Interviewer: How does a small protein hold on to an exposed strand edge, where backbone groups need hydrogen-bond partners and nonpolar patches lie among charged side chains? That is the problem at this site on an acyl-CoA thioesterase from Pseudonocardiaceae.

The target sequence is: MADPRAAHVHRVRVRPVDCDRQGIVHASRYPVFFEAAMVEALRSLLGSYKELEKHGIDFVMAETSIRYLAPARFDDLIRIGVRVRTLGTTTLTMGFDADVDGTPVATGWNRYVSFGTPELRSTPIPEDFRRVLERRPAPGRSATRSVPAPRR

The starting minibinder, 74 residues long, is: GYTPKFVLRYVFNQYIFRYIEKKGAKDGVLSFSMSVDELTDFLRKLYDKFSDNFKRGDFSDSELEAADEFSKQL

This is the structural model for those sequences.
Amino acid sequence: MADPRAAHVHRVRVRPVDCDRQGIVHASRYPVFFEAAMVEALRSLLGSYKELEKHGIDFVMAETSIRYLAPARFDDLIRIGVRVRTLGTTTLTMGFDADVDGTPVATGWNRYVSFGTPELRSTPIPEDFRRVLERRPAPGRSATRSVPAPRR
Amino acid sequence: GYTPKFVLRYVFNQYIFRYIEKKGAKDGVLSFSMSVDELTDFLRKLYDKFSDNFKRGDFSDSELEAADEFSKQL
Repeated sequence: MADPRAAHVHRVRVRPVDCDRQGIVHASRYPVFFEAAMVEALRSLLGSYKELEKHGIDFVMAETSIRYLAPARFDDLIRIGVRVRTLGTTTLTMGFDADVDGTPVATGWNRYVSFGTPELRSTPIPEDFRRVLERRPAPGRSATRSVPAPRR
Repeated sequence: GYTPKFVLRYVFNQYIFRYIEKKGAKDGVLSFSMSVDELTDFLRKLYDKFSDNFKRGDFSDSELEAADEFSKQL
């Protein structure tokens, strides 16, 4: 059953290159997995990733926080649920929940800056993107749902 | 070759990976944060250094490696 909060579910088969000597996914691989999941989520929401190019922008990750819950191992199939958590004027925060066969292995969020590629500076999220991103909020909770943020 | 957008993402991701590898997770949490000003400065330095590639819209394999190597100085 699809998570009703997720805008997209991305799947990663763990490869040897993703792992330490014990066959456990190295912590530093999850940012890569989440970036891939974000790219596919944007493709799903916008119909084509090239829509960013039409507006002369890209979403660049400026902040990430990932909590590790359980090990994932070589050859596991990691499912990553991706959701839009918040939208600012120039920022987009995506939430990620990763599991292996229903067992949570990691959870986190990435904050992206809408960045103008010709000007190399932050720029407001285009209004048509904002409308699409707002249309897929967490169900029933978009206005009042607290977003877990890093403490301290 | 590689597009400028790919190169910016690749090089910045490699920078993040090196930072994360050095820092490691603390209390089960891995984190990274860069201010908008720091991010802008990082990207401008790359753009300025490789301006011909950005104008041309293409990086070769060796130019991608040069961009990644340059980022280690940032």

Designer: The binder lays its own strand along that edge, with a helix before it and another after it also meeting the target. Every swap is in the binder. All structures and binding outcomes here are computed from modelled interfaces, and none is measured.

Interviewer: Is aspartate in place of Ser33 something I'd regret ordering, binding-wise?

Designer: Probably; predicted binding gets worse. This strand position rests against the target's Glu63 with either side chain. Aspartate puts a negative charge beside another, so repulsion is the likely cost. The starting design remains the current lead.

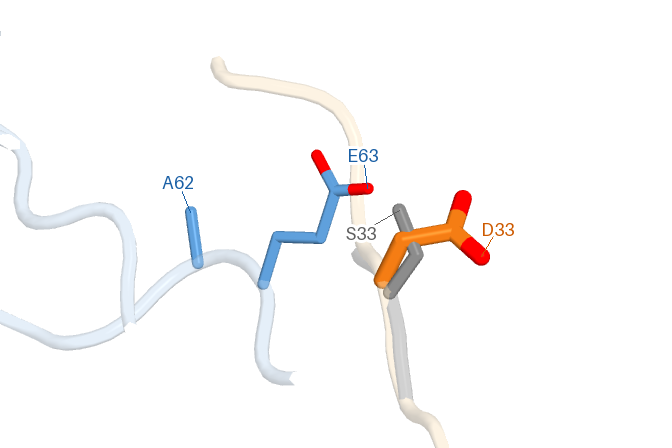
Aspartate in place of Ser33, with the old side chain gray, the new one orange, and the target's Ala62 and Glu63 blue. Dashes in these pictures mark polar contacts in a single prediction; the description keeps to bonds found in a majority of the models.

Interviewer: Does leucine in place of Ile20 weaken binding?

Designer: No, it is predicted to strengthen it. From the first helix, isoleucine meets the target's Pro31, whereas leucine reaches both Pro31 and Thr64. The binder's Glu21 also settles against the target's Ser28. Branching farther from the backbone seems to fit this space better, and the variant becomes the current lead.

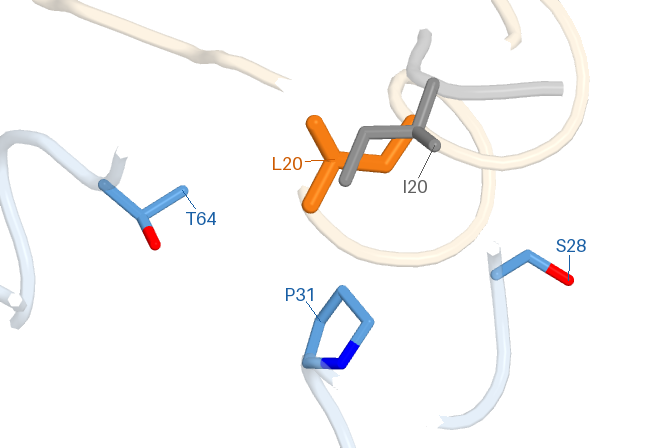
Leucine in place of Ile20, with the target's Ser28, Pro31 and Thr64.

Interviewer: Does the variant with threonine in place of Ser31 show enhanced affinity over the current lead?

Designer: No, predicted affinity is comparable. Both small hydroxyl side chains lie against the target's Ser65, and the added methyl group finds no new partner. The strand keeps Ser31.

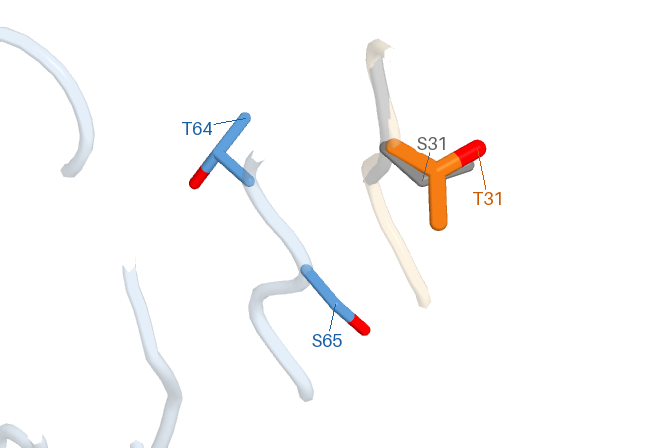
Threonine in place of Ser31, with the target's Thr64 and Ser65.

Interviewer: Would I regret ordering histidine in place of Phe12, valine in place of Ile16 and lysine in place of Ser33?

Designer: No, together they improve predicted binding. In the first helix, His12 keeps phenylalanine's contact with the target's Val60 and adds a hydrogen bond to the backbone of its Met61, a residue the shorter Val16 now only grazes. Lys33 lies against the target's Glu63, where a positive charge plausibly suits, and the binder's Lys5 gains contact with the target's Gly56. No swap can take the credit alone, and all three join Leu20 in the current lead.

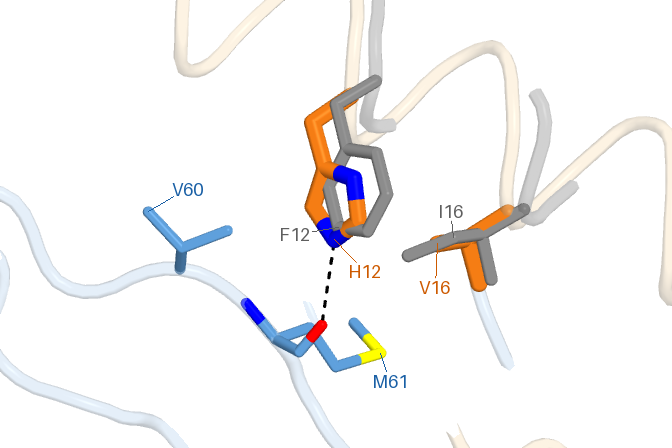
Histidine in place of Phe12 and valine in place of Ile16, with the target's Val60 and Met61.

Interviewer: Does threonine in place of Glu21 weaken binding?

Designer: Yes, severely, in the prediction. Glu21 touches the target's Ser28, and with threonine the binder cannot be placed reliably. Threonine's branch near the backbone may unsettle the first helix, but the Ser28 contact alone hardly explains so large a loss.

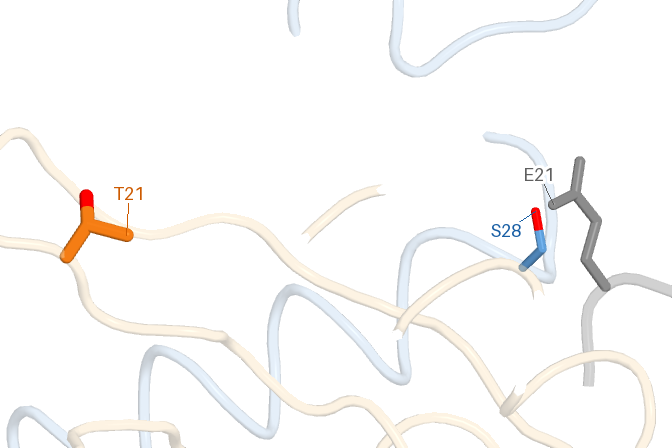
Threonine in place of Glu21, overlaid on the earlier design's pose beside the target's Ser28.

Interviewer: Does threonine in place of Lys5, with glycine in place of His12 and tryptophan in place of Phe17, enhance affinity?

Designer: No, predicted affinity is greatly diminished. The binder shifts, and position 5 leaves the target's Gly56 and Asp58 for its Arg67. Position 12 lets go of the target's Val60 and Met61, and position 17 of its Pro31, Val32 and Glu35. Glycine may loosen the helix and tryptophan may crowd its site, though their effects can't be separated.

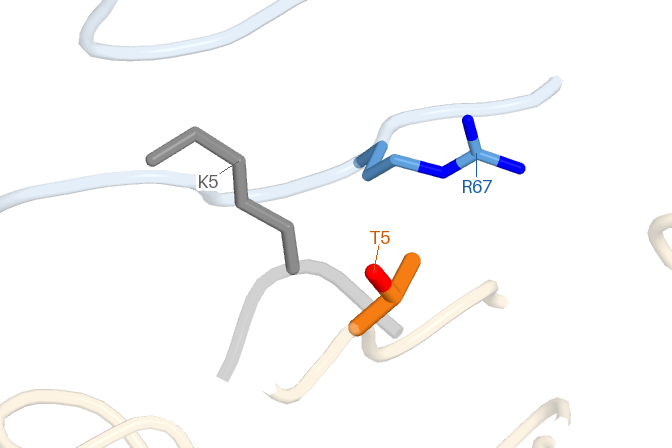
Threonine in place of Lys5 near the target's Arg67, with the old binder overlaid on the new pose.

Interviewer: Is tyrosine in place of Leu30 an order I'd regret?

Designer: Probably; predicted binding gets far worse. Leu30 nestles against the target's Pro31 and Tyr68 while its backbone pairs with the target's Ile66. With tyrosine, no trustworthy arrangement emerges. I suspect the long, rigid ring cannot fit while the strands stay paired.

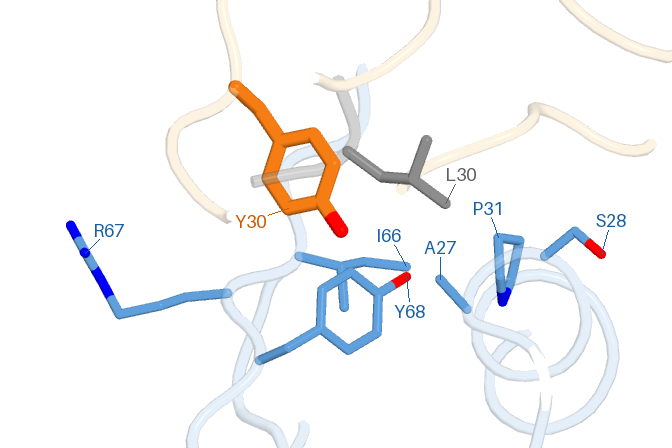
Tyrosine in place of Leu30, overlaid on the earlier design's pose near the target's Pro31, Ile66 and Tyr68.

Interviewer: Does lysine in place of Arg9 weaken binding?

Designer: Yes, the predicted loss is large. Arg9, in the first helix, forms a salt bridge with the target's Asp58. Lysine holds no lasting contact, and the binder moves. Since the charge is the same, arginine's reach or its broad hydrogen-bonding tip probably matters.

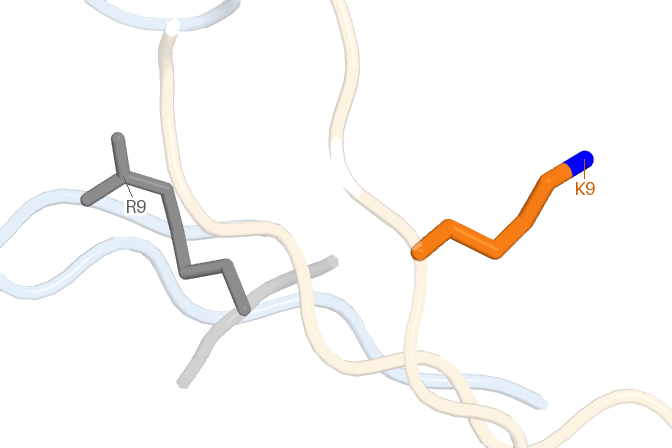
Lysine in place of Arg9, with the old binder overlaid on the new pose.

Interviewer: Is affinity enhanced with histidine in place of Arg9, methionine in place of Leu20 and aspartate in place of Glu21?

Designer: No, computed affinity falls sharply. The binder sits differently, and none of the new residues engages consistently. Their predecessors supply the salt bridge to the target's Asp58 and contacts with its Pro31, Thr64 and Ser28, so the first helix probably loses support at several points together.

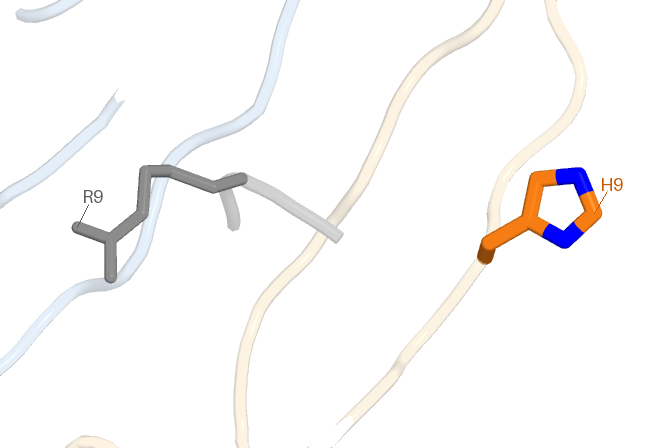
Histidine in place of Arg9, with the old binder overlaid on the new pose.

Interviewer: Would I regret leucine in place of Phe17, proline in place of Leu30 and histidine in place of Tyr47?

Designer: Probably; binding is expected to be far worse, and the binder's placement becomes uncertain. In the current lead, Phe17 and Leu30 share the target's Pro31, while Tyr47, in the second helix, covers the target's Leu120. Proline lacks a backbone amide hydrogen and could disrupt pairing with the target's Ile66, but shrinking the two aromatic residues may also contribute.

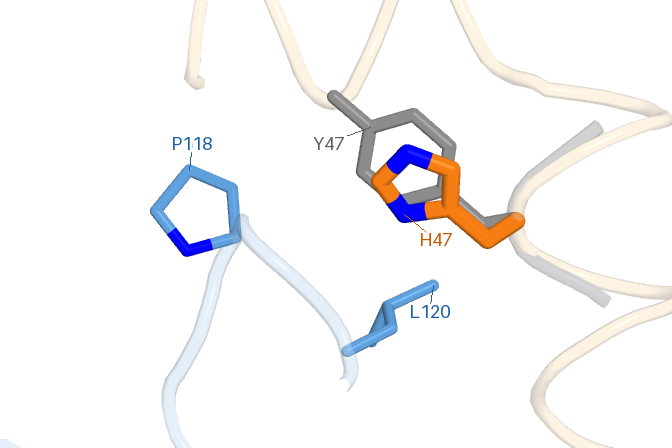
Histidine in place of Tyr47, overlaid on the earlier design's pose near the target's Pro118 and Leu120.

Interviewer: Does isoleucine in place of Leu39 weaken binding?

Designer: No, modelled binding looks unaffected. From the second helix, leucine meets the target's Val60, Val113 and Phe115; isoleucine trades Val113 for Ala62, and the binder's Val36 picks up Val113. The binder's Arg9 and Arg44 gain hydrogen bonds to the target's backbone at Phe59 and Glu119, without a net benefit. The nonpolar patch seems covered either way, and Leu39 stays.

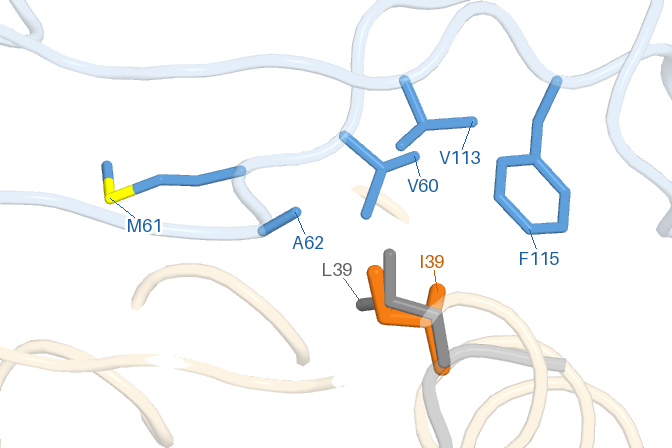
Isoleucine in place of Leu39, with the target's Val60, Ala62, Val113 and Phe115.

Interviewer: Does the variant with leucine in place of Ser31, tyrosine in place of Met34 and leucine in place of Tyr47 show enhanced affinity?

Designer: No, predicted affinity is much diminished, with no dependable bound structure. In the current lead, Ser31 skims the target's Thr64 and Ser65, Met34 pairs with the target's backbone at Ala62, and Tyr47 meets the target's Leu120. Bulkier strand residues might disturb the pairing, but the cause remains unresolved.

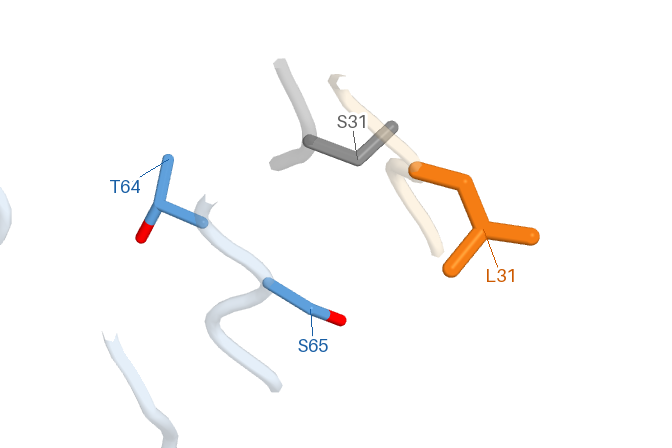
Leucine in place of Ser31, overlaid on the earlier design's pose near the target's Thr64 and Ser65.

Interviewer: Is leucine in place of Arg44 something I'd regret ordering?

Designer: Not really; predicted binding is essentially unchanged. Both residues lean from the second helix onto the target's Leu120. Leucine removes a positive charge near the target's Arg121, which sounds helpful, but that repulsion may be mild to begin with. Arg44 stays.

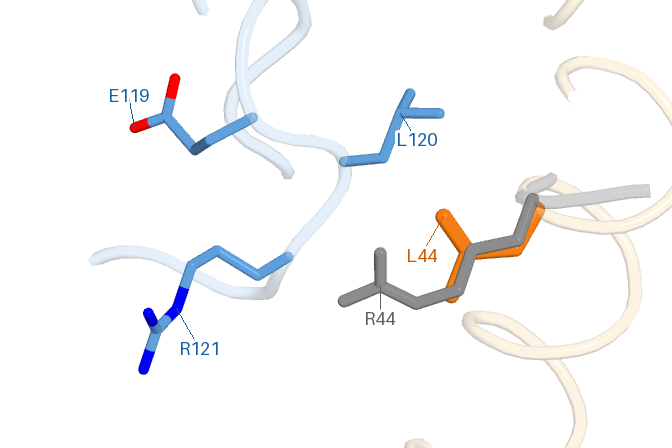
Leucine in place of Arg44, with the target's Glu119, Leu120 and Arg121.

Interviewer: Do asparagine in place of His12, leucine in place of Phe32 and lysine in place of Tyr47 weaken binding?

Designer: Yes, greatly, according to the prediction, which cannot settle where the binder sits. Three rings disappear together: His12 from the target's Val60 and Met61, Phe32 from its Ala62, and Tyr47 from its Leu120. Poorer packing across both helices and the strand is plausible, though no single swap can be blamed.

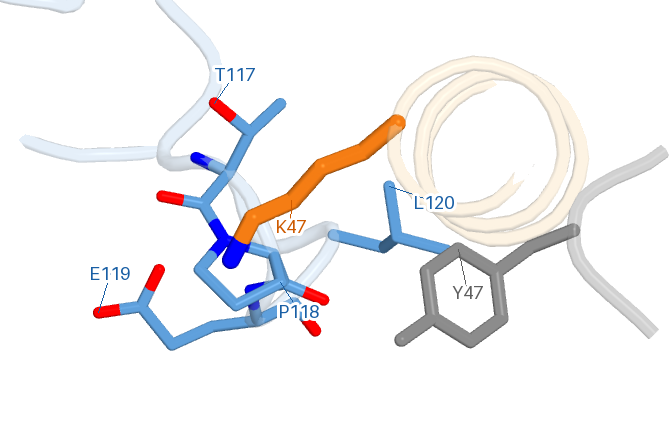
Lysine in place of Tyr47, overlaid on the earlier design's pose near the target's Pro118, Glu119 and Leu120.

Interviewer: Does threonine in place of Val16, with glutamate in place of Leu30 and phenylalanine in place of Leu43, enhance affinity?

Designer: No, modelled affinity is diminished. Glu30 keeps the backbone pairing with the target's Ile66 and hydrogen-bonds to its Tyr68, but loses leucine's contact with its Pro31. Thr16 rests more fully on the target's Met61, and Phe43 reaches its Val60 as well as Phe115, while the binder's Arg44 leaves the target's Leu120. A charge in the nonpolar setting of position 30 may outweigh the added contacts.

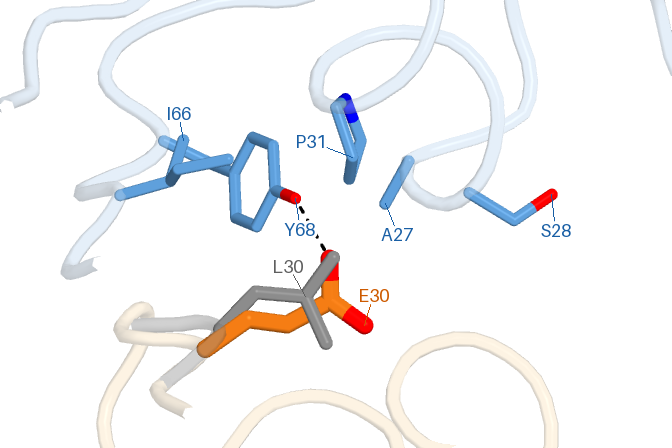
Glutamate in place of Leu30, with the target's Pro31, Ile66 and Tyr68.

Interviewer: Would I regret ordering alanine in place of Lys5?

Designer: Not really; computed binding is about the same. Lysine lies along the target's Gly56 and Asp58, whereas alanine touches its Glu53. Despite those acidic neighbours, this lysine forms no salt bridge, which may be why it is dispensable. The current lead keeps Lys5.

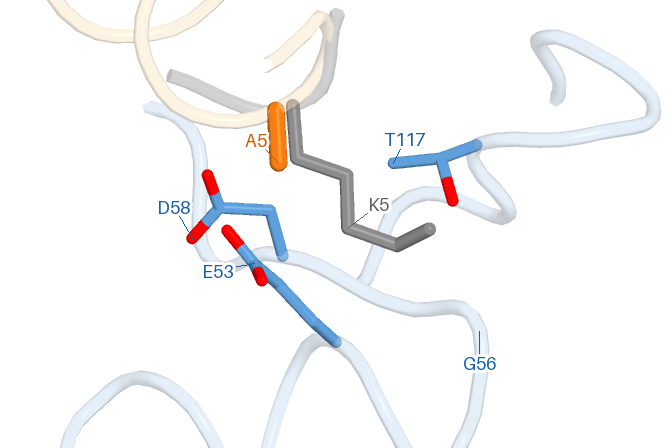
Alanine in place of Lys5, with the target's Glu53, Gly56 and Asp58.

Interviewer: Do glutamate in place of Phe17, phenylalanine in place of Leu20 and phenylalanine in place of Leu39 weaken binding?

Designer: Yes, predicted binding drops steeply. Glu17 abandons phenylalanine's contacts with the target's Pro31, Val32 and Glu35. The binder's Asn13 loses its hydrogen bond to that Glu35, and Glu21 leaves the target's Ser28. Phe20 keeps leucine's partners, and Phe39 keeps the target's Val60 and Phe115 but not Val113. I suspect Glu17 most, an acid facing nonpolar surface and another acid, but it isn't tested alone.

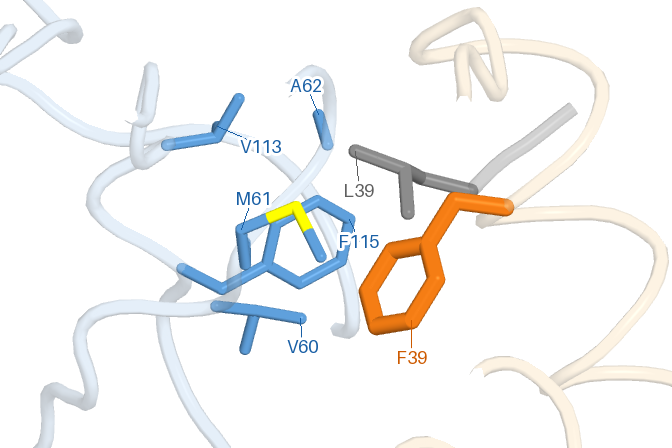
Phenylalanine in place of Leu39, with the target's Val60, Val113 and Phe115.

Interviewer: Is affinity enhanced with threonine in place of Leu8, valine in place of His12 and glutamine in place of Gly28?

Designer: No, it is predicted to be comparable. Position 8 only brushes the target either way, and Gln28, in the loop, preserves the backbone hydrogen bond to the target's Tyr68. Val12 still meets the target's Val60 but loses the bond to its Met61, which the binder's Val16 now touches more fully. That hydrogen bond therefore seems dispensable, at least in this combination. None of these swaps is kept.

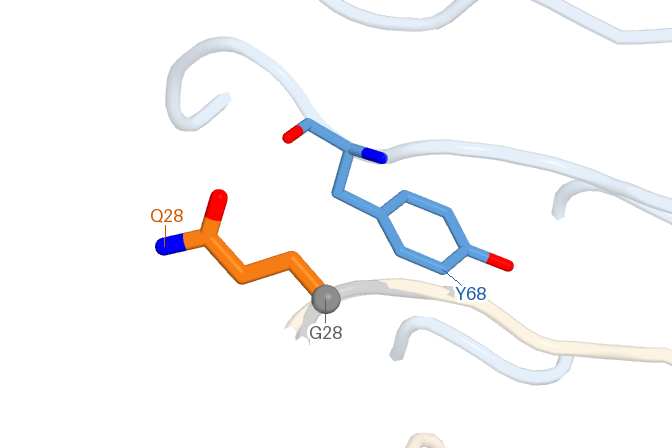
Glutamine in place of Gly28, with the target's Tyr68.

Interviewer: Is methionine in place of Leu39 something I'd regret, binding-wise?

Designer: Not really; expected binding is much the same. Methionine retains the target's Val60, Val113 and Phe115 and adds its Ala62. The binder's Arg9 gains a hydrogen bond to the target's Phe59 backbone, while Lys5 leaves the target's Gly56. This patch appears to accept several similarly sized nonpolar shapes, and Leu39 stays.

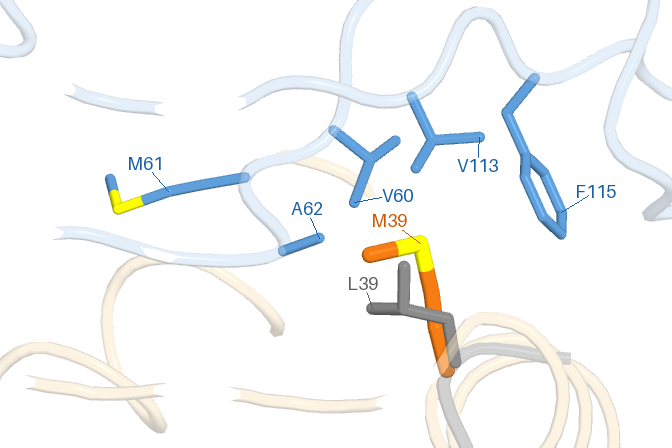
Methionine in place of Leu39, with the target's Val60, Ala62, Val113 and Phe115.

Interviewer: Which design comes out best overall?

Designer: The one with histidine in place of Phe12, valine in place of Ile16, leucine in place of Ile20 and lysine in place of Ser33. It is predicted to bind far better than the start, and its interface is modelled with confidence.

Its sequence is: GYTPKFVLRYVHNQYVFRYLEKKGAKDGVLSFKMSVDELTDFLRKLYDKFSDNFKRGDFSDSELEAADEFSKQL

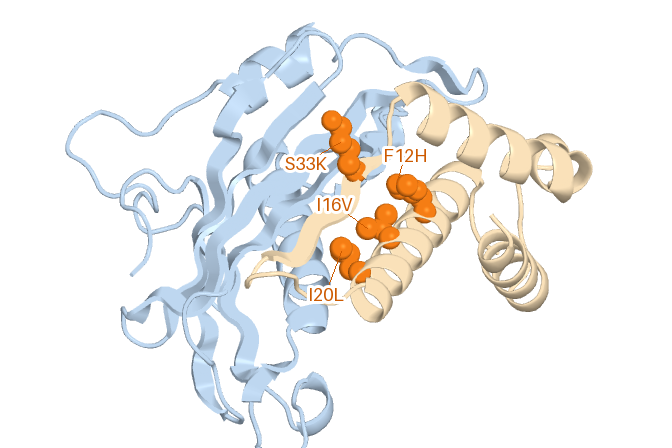
The whole final complex, with the target pale blue, the binder pale orange, and side chains that differ from the start as orange spheres.

Interviewer: So what does this target want from a binder?

Designer: The predictions favor a paired strand supported by two helices. Binder positions 28, 30, 32 and 34 make backbone hydrogen bonds with the target's Tyr68, Ile66, Thr64 and Ala62, respectively. Around the target's Pro31, the favored binder residues are nonpolar: leucine at 20 and 30, and probably phenylalanine at 17.

The first helix also does best with arginine at 9, facing the target's Asp58, and glutamate at 21, beside its Ser28. Position 12 seems to need a side chain covering the target's Val60. In the second helix, leucine, isoleucine or methionine serves at 39, while Leu43 and Tyr47 cover the target's Phe115 and Leu120, though neither is changed alone. Positions 5, 31 and 44 each tolerate the single swap tried.

The predictions argue against an acid at 33, opposite the target's Glu63, and against tyrosine at 30, lysine at 9 or threonine at 21. Less certainly, they discourage proline in the strand and negative charge at 17 or 30. Above all, they favor side chains that cover the nonpolar patches while leaving the backbone pairing and the arginine salt bridge intact.